Researcher: A glutamate in a loop just past a helix marks this site on small ribosomal subunit protein uS19c. The target sequence is: MGRSLKKGPFVADSLLRKVEKQNATEDKSVIKTWSRSSTILPMMIGHTIAVHNGKVHIPVFLTEQMVGHKLGEFAPTRTFRGHIKDKKGTR

The starting antibody Fv is: VH: QVQLVQSGAEVKKPGASVKVSCKASGYTLTGSYIHWVRQAPGQGLEWMGRIYFSDGLIKYAPRLQDRVTMTRDTSTSTVYMELSSLRSEDTAVYYCARWVVAGGKHSSVWGQGTTVTVSS VL: DVVMTQSPLSLPVTLGQPASISCKSSQSLTNDKGNNYLNWFQQRPGQSPRRLIYKGQPDHSGVPDRFSGSGSGTDFTLKISRVEAEDVGVYYCMQNKHEPFTFGQGTRLEIK

Predicted structure:
């Protein structure tokens, strides 16, 4: 069925370790990752994670509204195909 | 207009506990570390610990870890520091502070301080 | 714990003259990328502390240009190129490389 029924969210080990290490010293340097499938956790909020979209790393500043989403959702590989035309609402 | 507003002064007897609050005014504490630092009269600064507001993960100074408890309330953008088994040497001004500002370098933000006096 | 030792502890300075405060740590505060986990705080009389230097660099825009930090490894210096009356207070170095974070004992700057 849905992945949401599994035990915990997936987070790449290398990403988790980088965030934990930076939190220990209050480092907010940009973290590069290739893990588009990693879930955004509360511990990641306030960091900037540059997520690879197949071509470049897209820097994404993580906010509380993003918790539970996957990093790849914020580093599109193509043109966004969302709902209608409220320009400030397109995501 | 970013401010950290702390609860008022406290007078306590030895053996009691004190709980000091620190509330953000005009912004959220999400993505922030909140530090607690104290300063005894005429003395320097002592780091007590920190809490990461987003996940509640805490690091305490080892000298105080058996007596200090830090908590947060995400709904009110407030952190708390509780110090138990008070002694006269715990008389100090207690500060909360946010030192790292997301998105750039800025002056640190400190609360106004809460004076705790422990006397018999 | 990392021990932070400041000198001098008392620093009388003539208005308009330079001032220099030393901070030595018991362990290196420099990482393998050359970043220095050393901060300087200023506490004016009757006020909460404020940060002047963040990780060896001046804190953002609110810090006057006359303040600068230098050093690496275990030896760090805060310099004030021309002391002004508003600079009176106590200056603390602080390391944030290793928990628990620790402060120097403070340097009281006074205008003589």

Modeller: Every structure and binding verdict here comes from computation rather than experiment. H: and L: mark the antibody's heavy and light chains, each numbered sequentially, and unprefixed residues belong to the target. Each candidate is compared with the baseline, the best design so far.

Researcher: Can I order H:D55E without worrying about losing binding?

Modeller: No, predicted binding drops. H:Asp55 in CDR-H2 rests against Met43. Glutamate keeps the charge and adds a carbon, but the candidate has no reliable pose to show why that hurts.

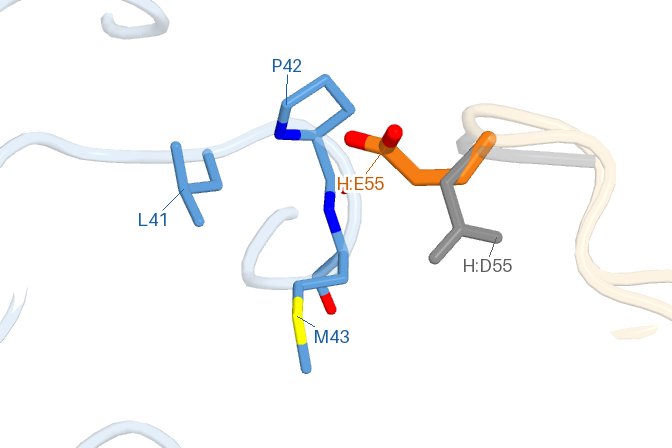
H:D55E overlaid on the baseline pose near Leu41, Pro42 and Met43, with the old side chain gray, the new one orange and target residues blue. Here and below, any dashes link polar atoms that lie close in one sampled model; the description keeps to bonds found in a majority of the models.

Researcher: Rank H:Y33Q with L:E99W against the baseline: which binds more strongly?

Modeller: The baseline is predicted to. H:Tyr33 in CDR-H1 hydrogen-bonds to Asn23 and lies against Glu26, while L:Glu99 in CDR-L3 grazes Ala24. The candidate's placement is uncertain, so either the lost ring or the added bulk could be responsible.

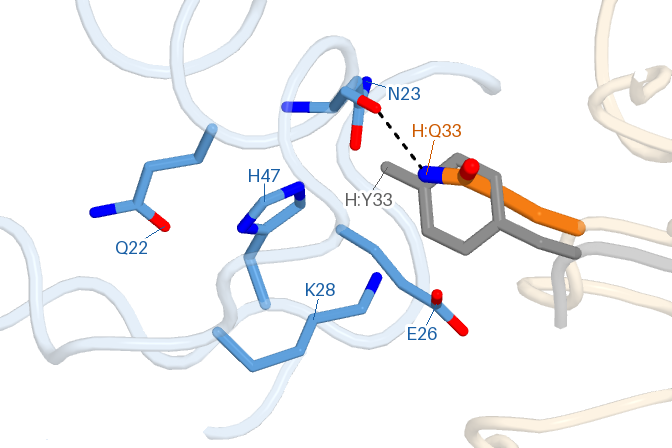
H:Y33Q with target residues including Asn23, Glu26 and Lys28.

Researcher: Does binding get worse or better with L:F101Y?

Modeller: Worse, by prediction. L:Phe101 in CDR-L3 only brushes Ala24. An added hydroxyl may be hard to accommodate there, though no dependable pose supports that inference.

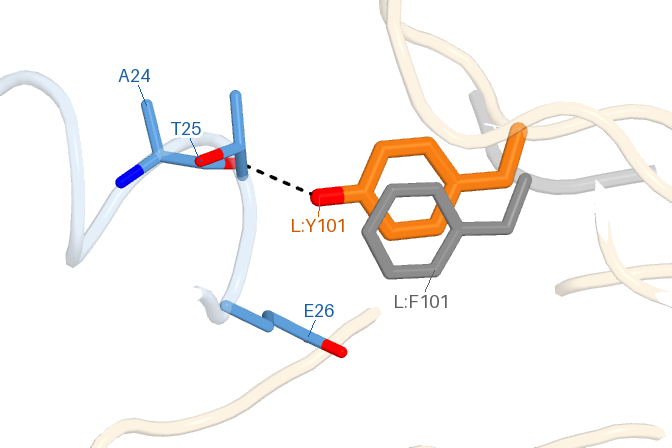
L:F101Y with Ala24, Thr25 and Glu26.

Researcher: Describe how H:T30I binds compared with the baseline.

Modeller: It is predicted to bind more tightly and becomes the baseline. This CDR-H1 position touches Glu64 with either side chain. Elsewhere, H:Tyr52 meets Asn23, and H:Ser54 and L:Lys55 gain hydrogen bonds to the backbones of Ile45 and Thr25, respectively. The larger, nonpolar isoleucine may help by adjusting how the loops sit.

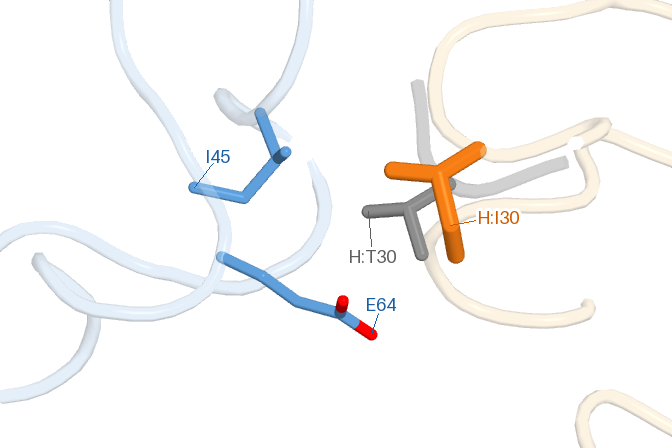
H:T30I with Ile45 and Glu64.

Researcher: Can I order H:Y52M with H:D55E without losing binding?

Modeller: Yes, predicted binding improves, and both are kept. In CDR-H2, H:Met52 retains the tyrosine's contacts with Asn23 and Met43 but gives up its hydrogen bonds to Lys28 and the Ile45 backbone. H:Glu55 trades Pro42 for Leu41, stays against Met43 and bonds to its backbone. The pose shifts, bringing H:Ile30 and H:Ser54 onto Pro42 and moving H:Tyr33 from Glu26 to Ala24. Since H:D55E alone fares worse, its extra reach seems useful only in these altered surroundings.

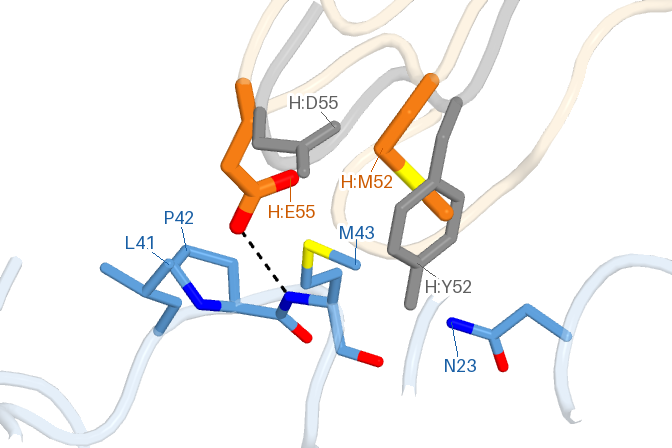
H:Y52M and H:D55E near Asn23, Leu41, Pro42 and Met43, with the old binder overlaid on the new pose.

Researcher: Rank H:Y33W against the baseline.

Modeller: The baseline is predicted to be far stronger. H:Tyr33 now fits against Asn23 and Ala24 and hydrogen-bonds to the Glu20 backbone. Tryptophan is larger and lacks the hydroxyl, so it plausibly spoils that fit, although its own placement is unresolved.

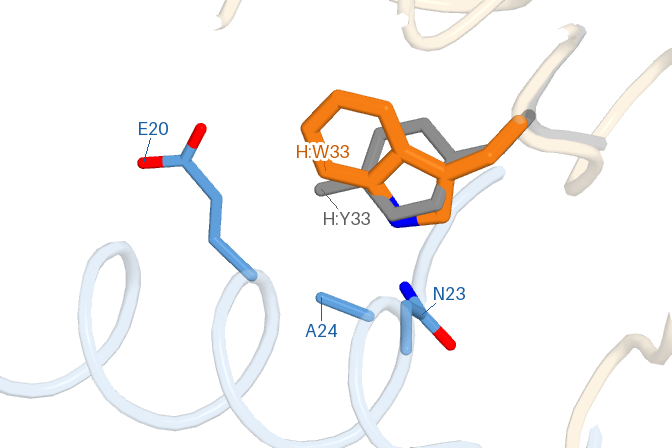
H:Y33W overlaid on the baseline pose near Glu20, Asn23 and Ala24.

Researcher: Is binding worse or better with L:N96Y plus L:E99I?

Modeller: Much worse, the prediction says. In CDR-L3, L:Asn96 skims Ala24, Thr25 and Glu26, and L:Glu99 skims Ala24. No trustworthy pose emerges. Tyrosine might crowd the end of the target helix, but its effect cannot be separated from that of losing the neighboring charge.

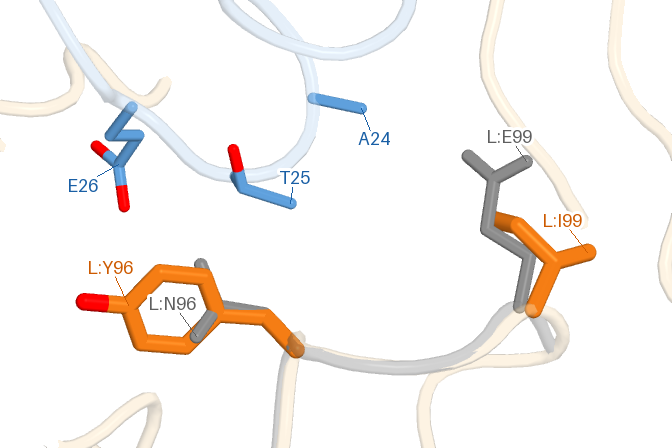
L:N96Y and L:E99I overlaid on the baseline pose near Ala24, Thr25 and Glu26.

Researcher: Describe how H:G31L with H:M52V compares.

Modeller: Its modelled binding is about the same, so the baseline stays. H:Leu31 in CDR-H1 leans on Pro42, which glycine hardly reaches, while the shorter H:Val52 loses Asn23 and most of its contact with Met43. H:Arg50 gains a salt bridge to Glu20, but H:Ile30 leaves Pro42. The gains and losses may cancel.

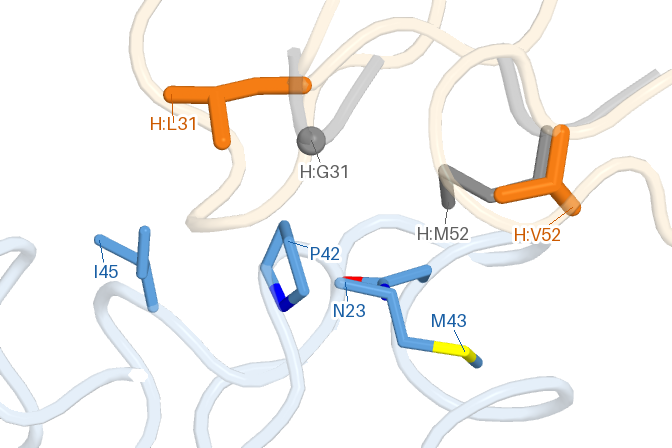
H:G31L and H:M52V with Asn23, Pro42, Met43 and Ile45.

Researcher: Can I order L:E99D with L:F101V and keep binding?

Modeller: Yes, binding is expected to improve, and both carry forward. The old side chains touch Ala24, the glutamate only faintly, and neither replacement holds a lasting target contact. However, L:Asn96 now hydrogen-bonds to the Ala24 backbone, and the L:Lys97 backbone bonds to Lys21. Shortening one or both side chains may let CDR-L3 settle against the helix.

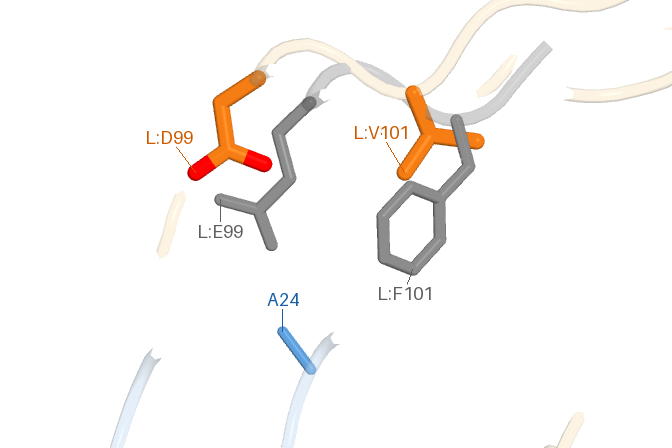
L:E99D and L:F101V with Ala24.

Researcher: Which binds more strongly, H:V100T with H:V101Y or the baseline?

Modeller: The candidate is predicted to, and becomes the baseline. In CDR-H3, H:Thr100 grazes Glu26 just as valine does. H:Tyr101 keeps its predecessor's Glu26 contact and extends to Lys28. A ring can lie along the carbon stretches of those charged side chains, which may explain the gain, though neither mutation is tested alone.

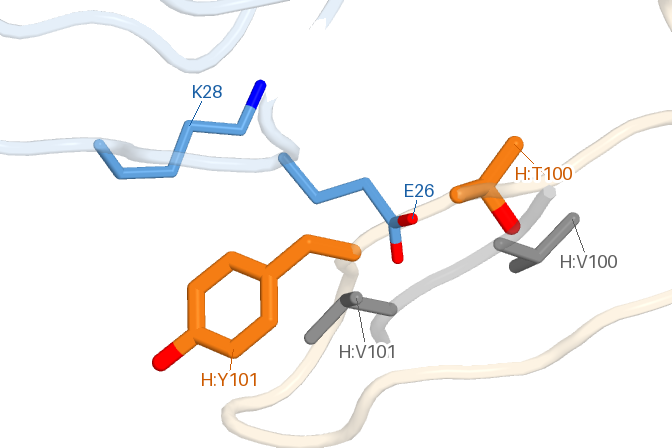
H:V100T and H:V101Y with Glu26 and Lys28.

Researcher: Does H:R50K with H:Y101A make binding worse or better?

Modeller: Far worse, as modelled. H:Ala101 loses Glu26 and scarcely reaches Lys28. In CDR-H2, H:Lys50 replaces arginine's packing against Ala24 with a hydrogen bond to its backbone. The pose shifts, and despite new bonds to Glu26 and Gly46, H:Tyr33 leaves Ala24, H:Met52 leaves Met43 and H:Glu55 leaves Leu41. That lost packing may be the cost, and either mutation could trigger it.

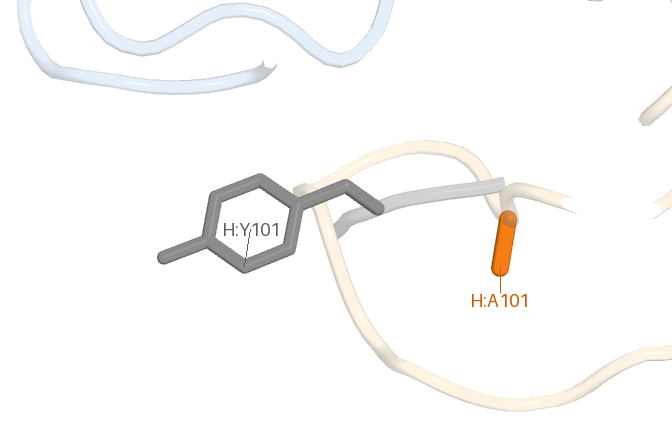
H:Y101A, with the old binder overlaid on the new pose and no target residue close enough to draw.

Researcher: Describe how H:H106N with L:K97E compares.

Modeller: It is predicted to bind much more weakly. H:His106 in CDR-H3 presses against Glu26 and hydrogen-bonds to it, whereas asparagine makes no stable contact. L:Glu97 keeps the backbone bond to Lys21 and adds a salt bridge, but H:Tyr101 slips off Lys28 and L:Tyr54 loses its packing against Thr25. The new charge pair apparently cannot offset the losses around Glu26.

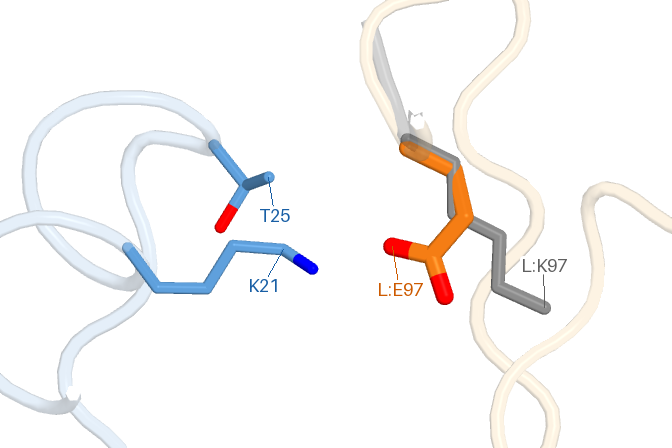
L:K97E with Lys21 and Thr25.

Researcher: Can I order L:V101F without losing binding?

Modeller: Yes, predicted binding holds steady, and the baseline keeps valine. Restoring phenylalanine regains contact with Ala24 but loses the bond from L:Asn96 to that residue's backbone. This even trade hints that L:E99D matters more in the earlier pair, although CDR-H3 now differs too.

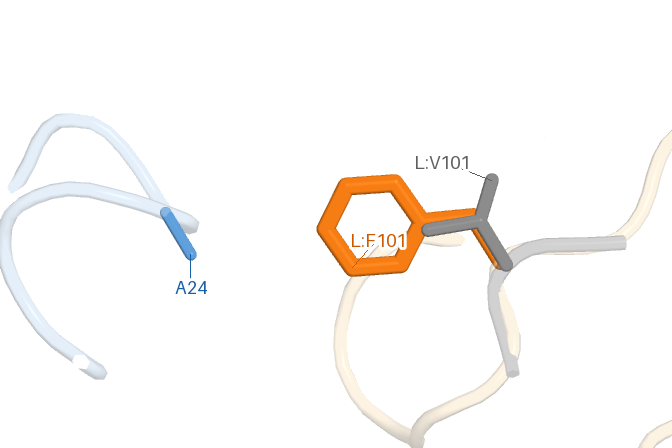
L:V101F with Ala24.

Researcher: Rank H:W99F with L:Q57R against the baseline.

Modeller: They look equivalent in prediction, so neither mutation is kept. H:Phe99 in CDR-H3 meets Glu26 more fully than tryptophan, and L:Lys55 gains a bond to the Glu26 backbone. Neither L:Gln57 nor L:Arg57 in CDR-L2 steadily engages the target. The contacts do not explain why the additions bring no benefit.

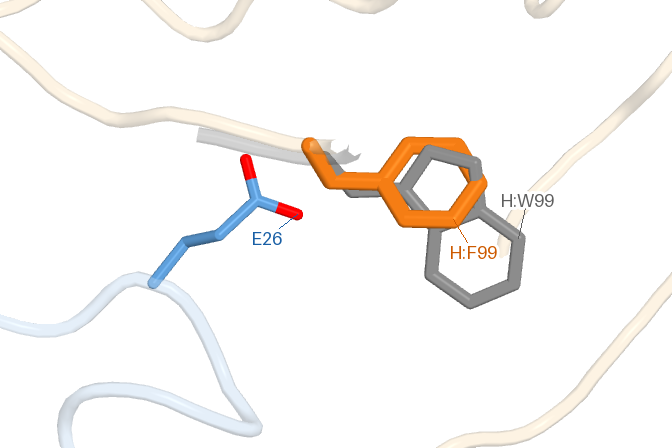
H:W99F with Glu26.

Researcher: Is binding worse or better with H:E55F plus L:N96M?

Modeller: Computed binding is far worse. H:Phe55 keeps Leu41 and Met43 and adds Leu16, but cannot hydrogen-bond to the Met43 backbone. L:Met96 similarly exchanges the bond to the Ala24 backbone for contact with Thr25. Extra nonpolar contact seems a poor substitute for those bonds, though each mutation's share is unknown.

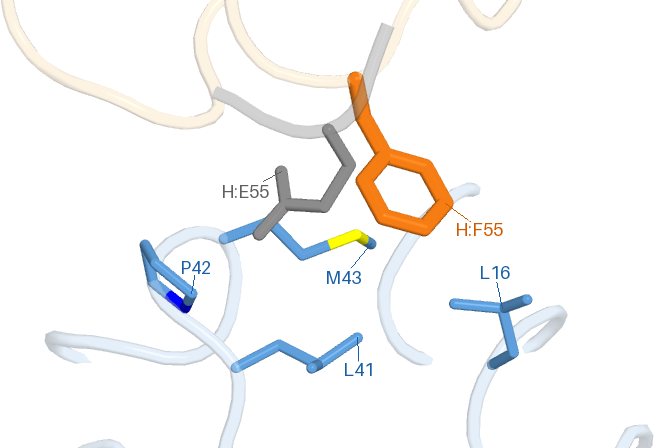
H:E55F with Leu16, Leu41, Pro42 and Met43.

Researcher: Describe how L:K55Y with L:K97Q compares.

Modeller: It is expected to bind far more weakly. L:Lys55 in CDR-L2 forms a salt bridge with Asp27. Tyrosine instead sits against Thr25 and bonds to its backbone, while L:Tyr54 loses those same contacts and L:Tyr37 loses its packing against Asp27. L:Gln97 preserves the backbone bond to Lys21. Removing positive charge beside an acidic loop is a plausible cause, but it is not isolated.

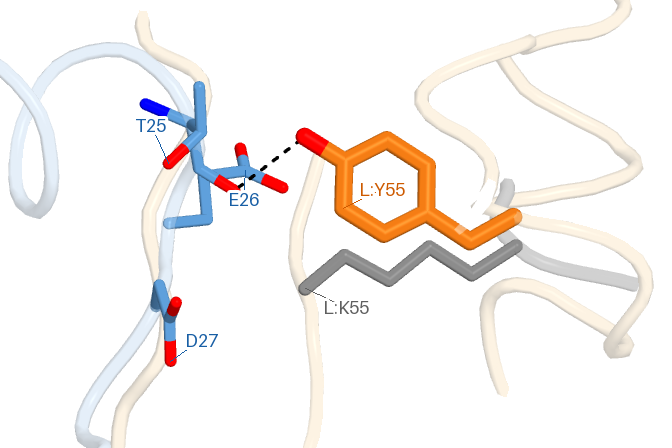
L:K55Y with Thr25, Glu26 and Asp27.

Researcher: Which design is best overall?

Modeller: The one carrying H:T30I, H:Y52M, H:D55E, H:V100T, H:V101Y, L:E99D and L:F101V. It is predicted to bind far better than the start, with a confidently modelled interface. Its sequence is: VH: QVQLVQSGAEVKKPGASVKVSCKASGYTLIGSYIHWVRQAPGQGLEWMGRIMFSEGLIKYAPRLQDRVTMTRDTSTSTVYMELSSLRSEDTAVYYCARWTYAGGKHSSVWGQGTTVTVSS VL: DVVMTQSPLSLPVTLGQPASISCKSSQSLTNDKGNNYLNWFQQRPGQSPRRLIYKGQPDHSGVPDRFSGSGSGTDFTLKISRVEAEDVGVYYCMQNKHDPVTFGQGTRLEIK

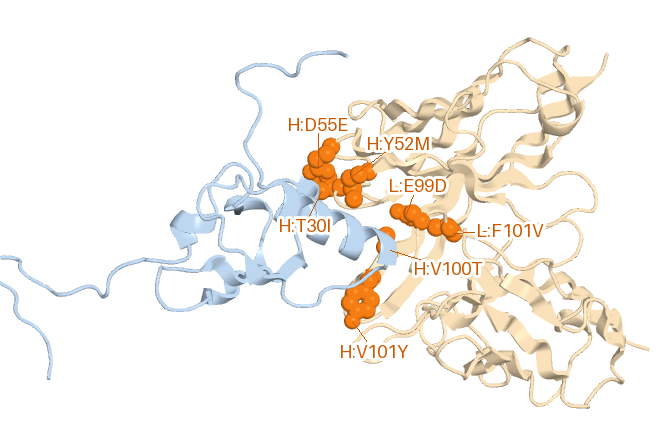
The whole final complex, with the target pale blue, the binder pale orange and side chains that differ from the start as orange spheres.

Researcher: What does this target want from a binder?

Modeller: The predictions favor polar and aromatic partners around the acidic loop. Glu26 takes a hydrogen bond from H:His106 and a salt bridge from framework residue L:Arg51, while Asp27 pairs with L:Lys55 and L:Tyr37. H:Tyr101 spans Glu26 and Lys28, and L:Tyr54 covers Thr25 and Glu26.

Along the preceding helix, they favor H:Tyr33 and H:Arg50 against Ala24, a small polar L:Asn96 for its backbone, and a short L:Asp99 nearby, with either valine or phenylalanine at L:101. At the patch from Leu41 to Met43, they favor flexible, nonpolar H:Met52 together with H:Glu55, which offers both packing and a hydrogen bond. Isoleucine is preferred to threonine at H:30.

They argue against tryptophan at H:33 and tyrosine at L:101. On the less certain evidence of paired mutations, they also argue against shrinking H:Tyr101, replacing H:His106 or L:Lys55, and trading the hydrogen-bonding side chains at H:55 and L:96 for hydrophobic bulk.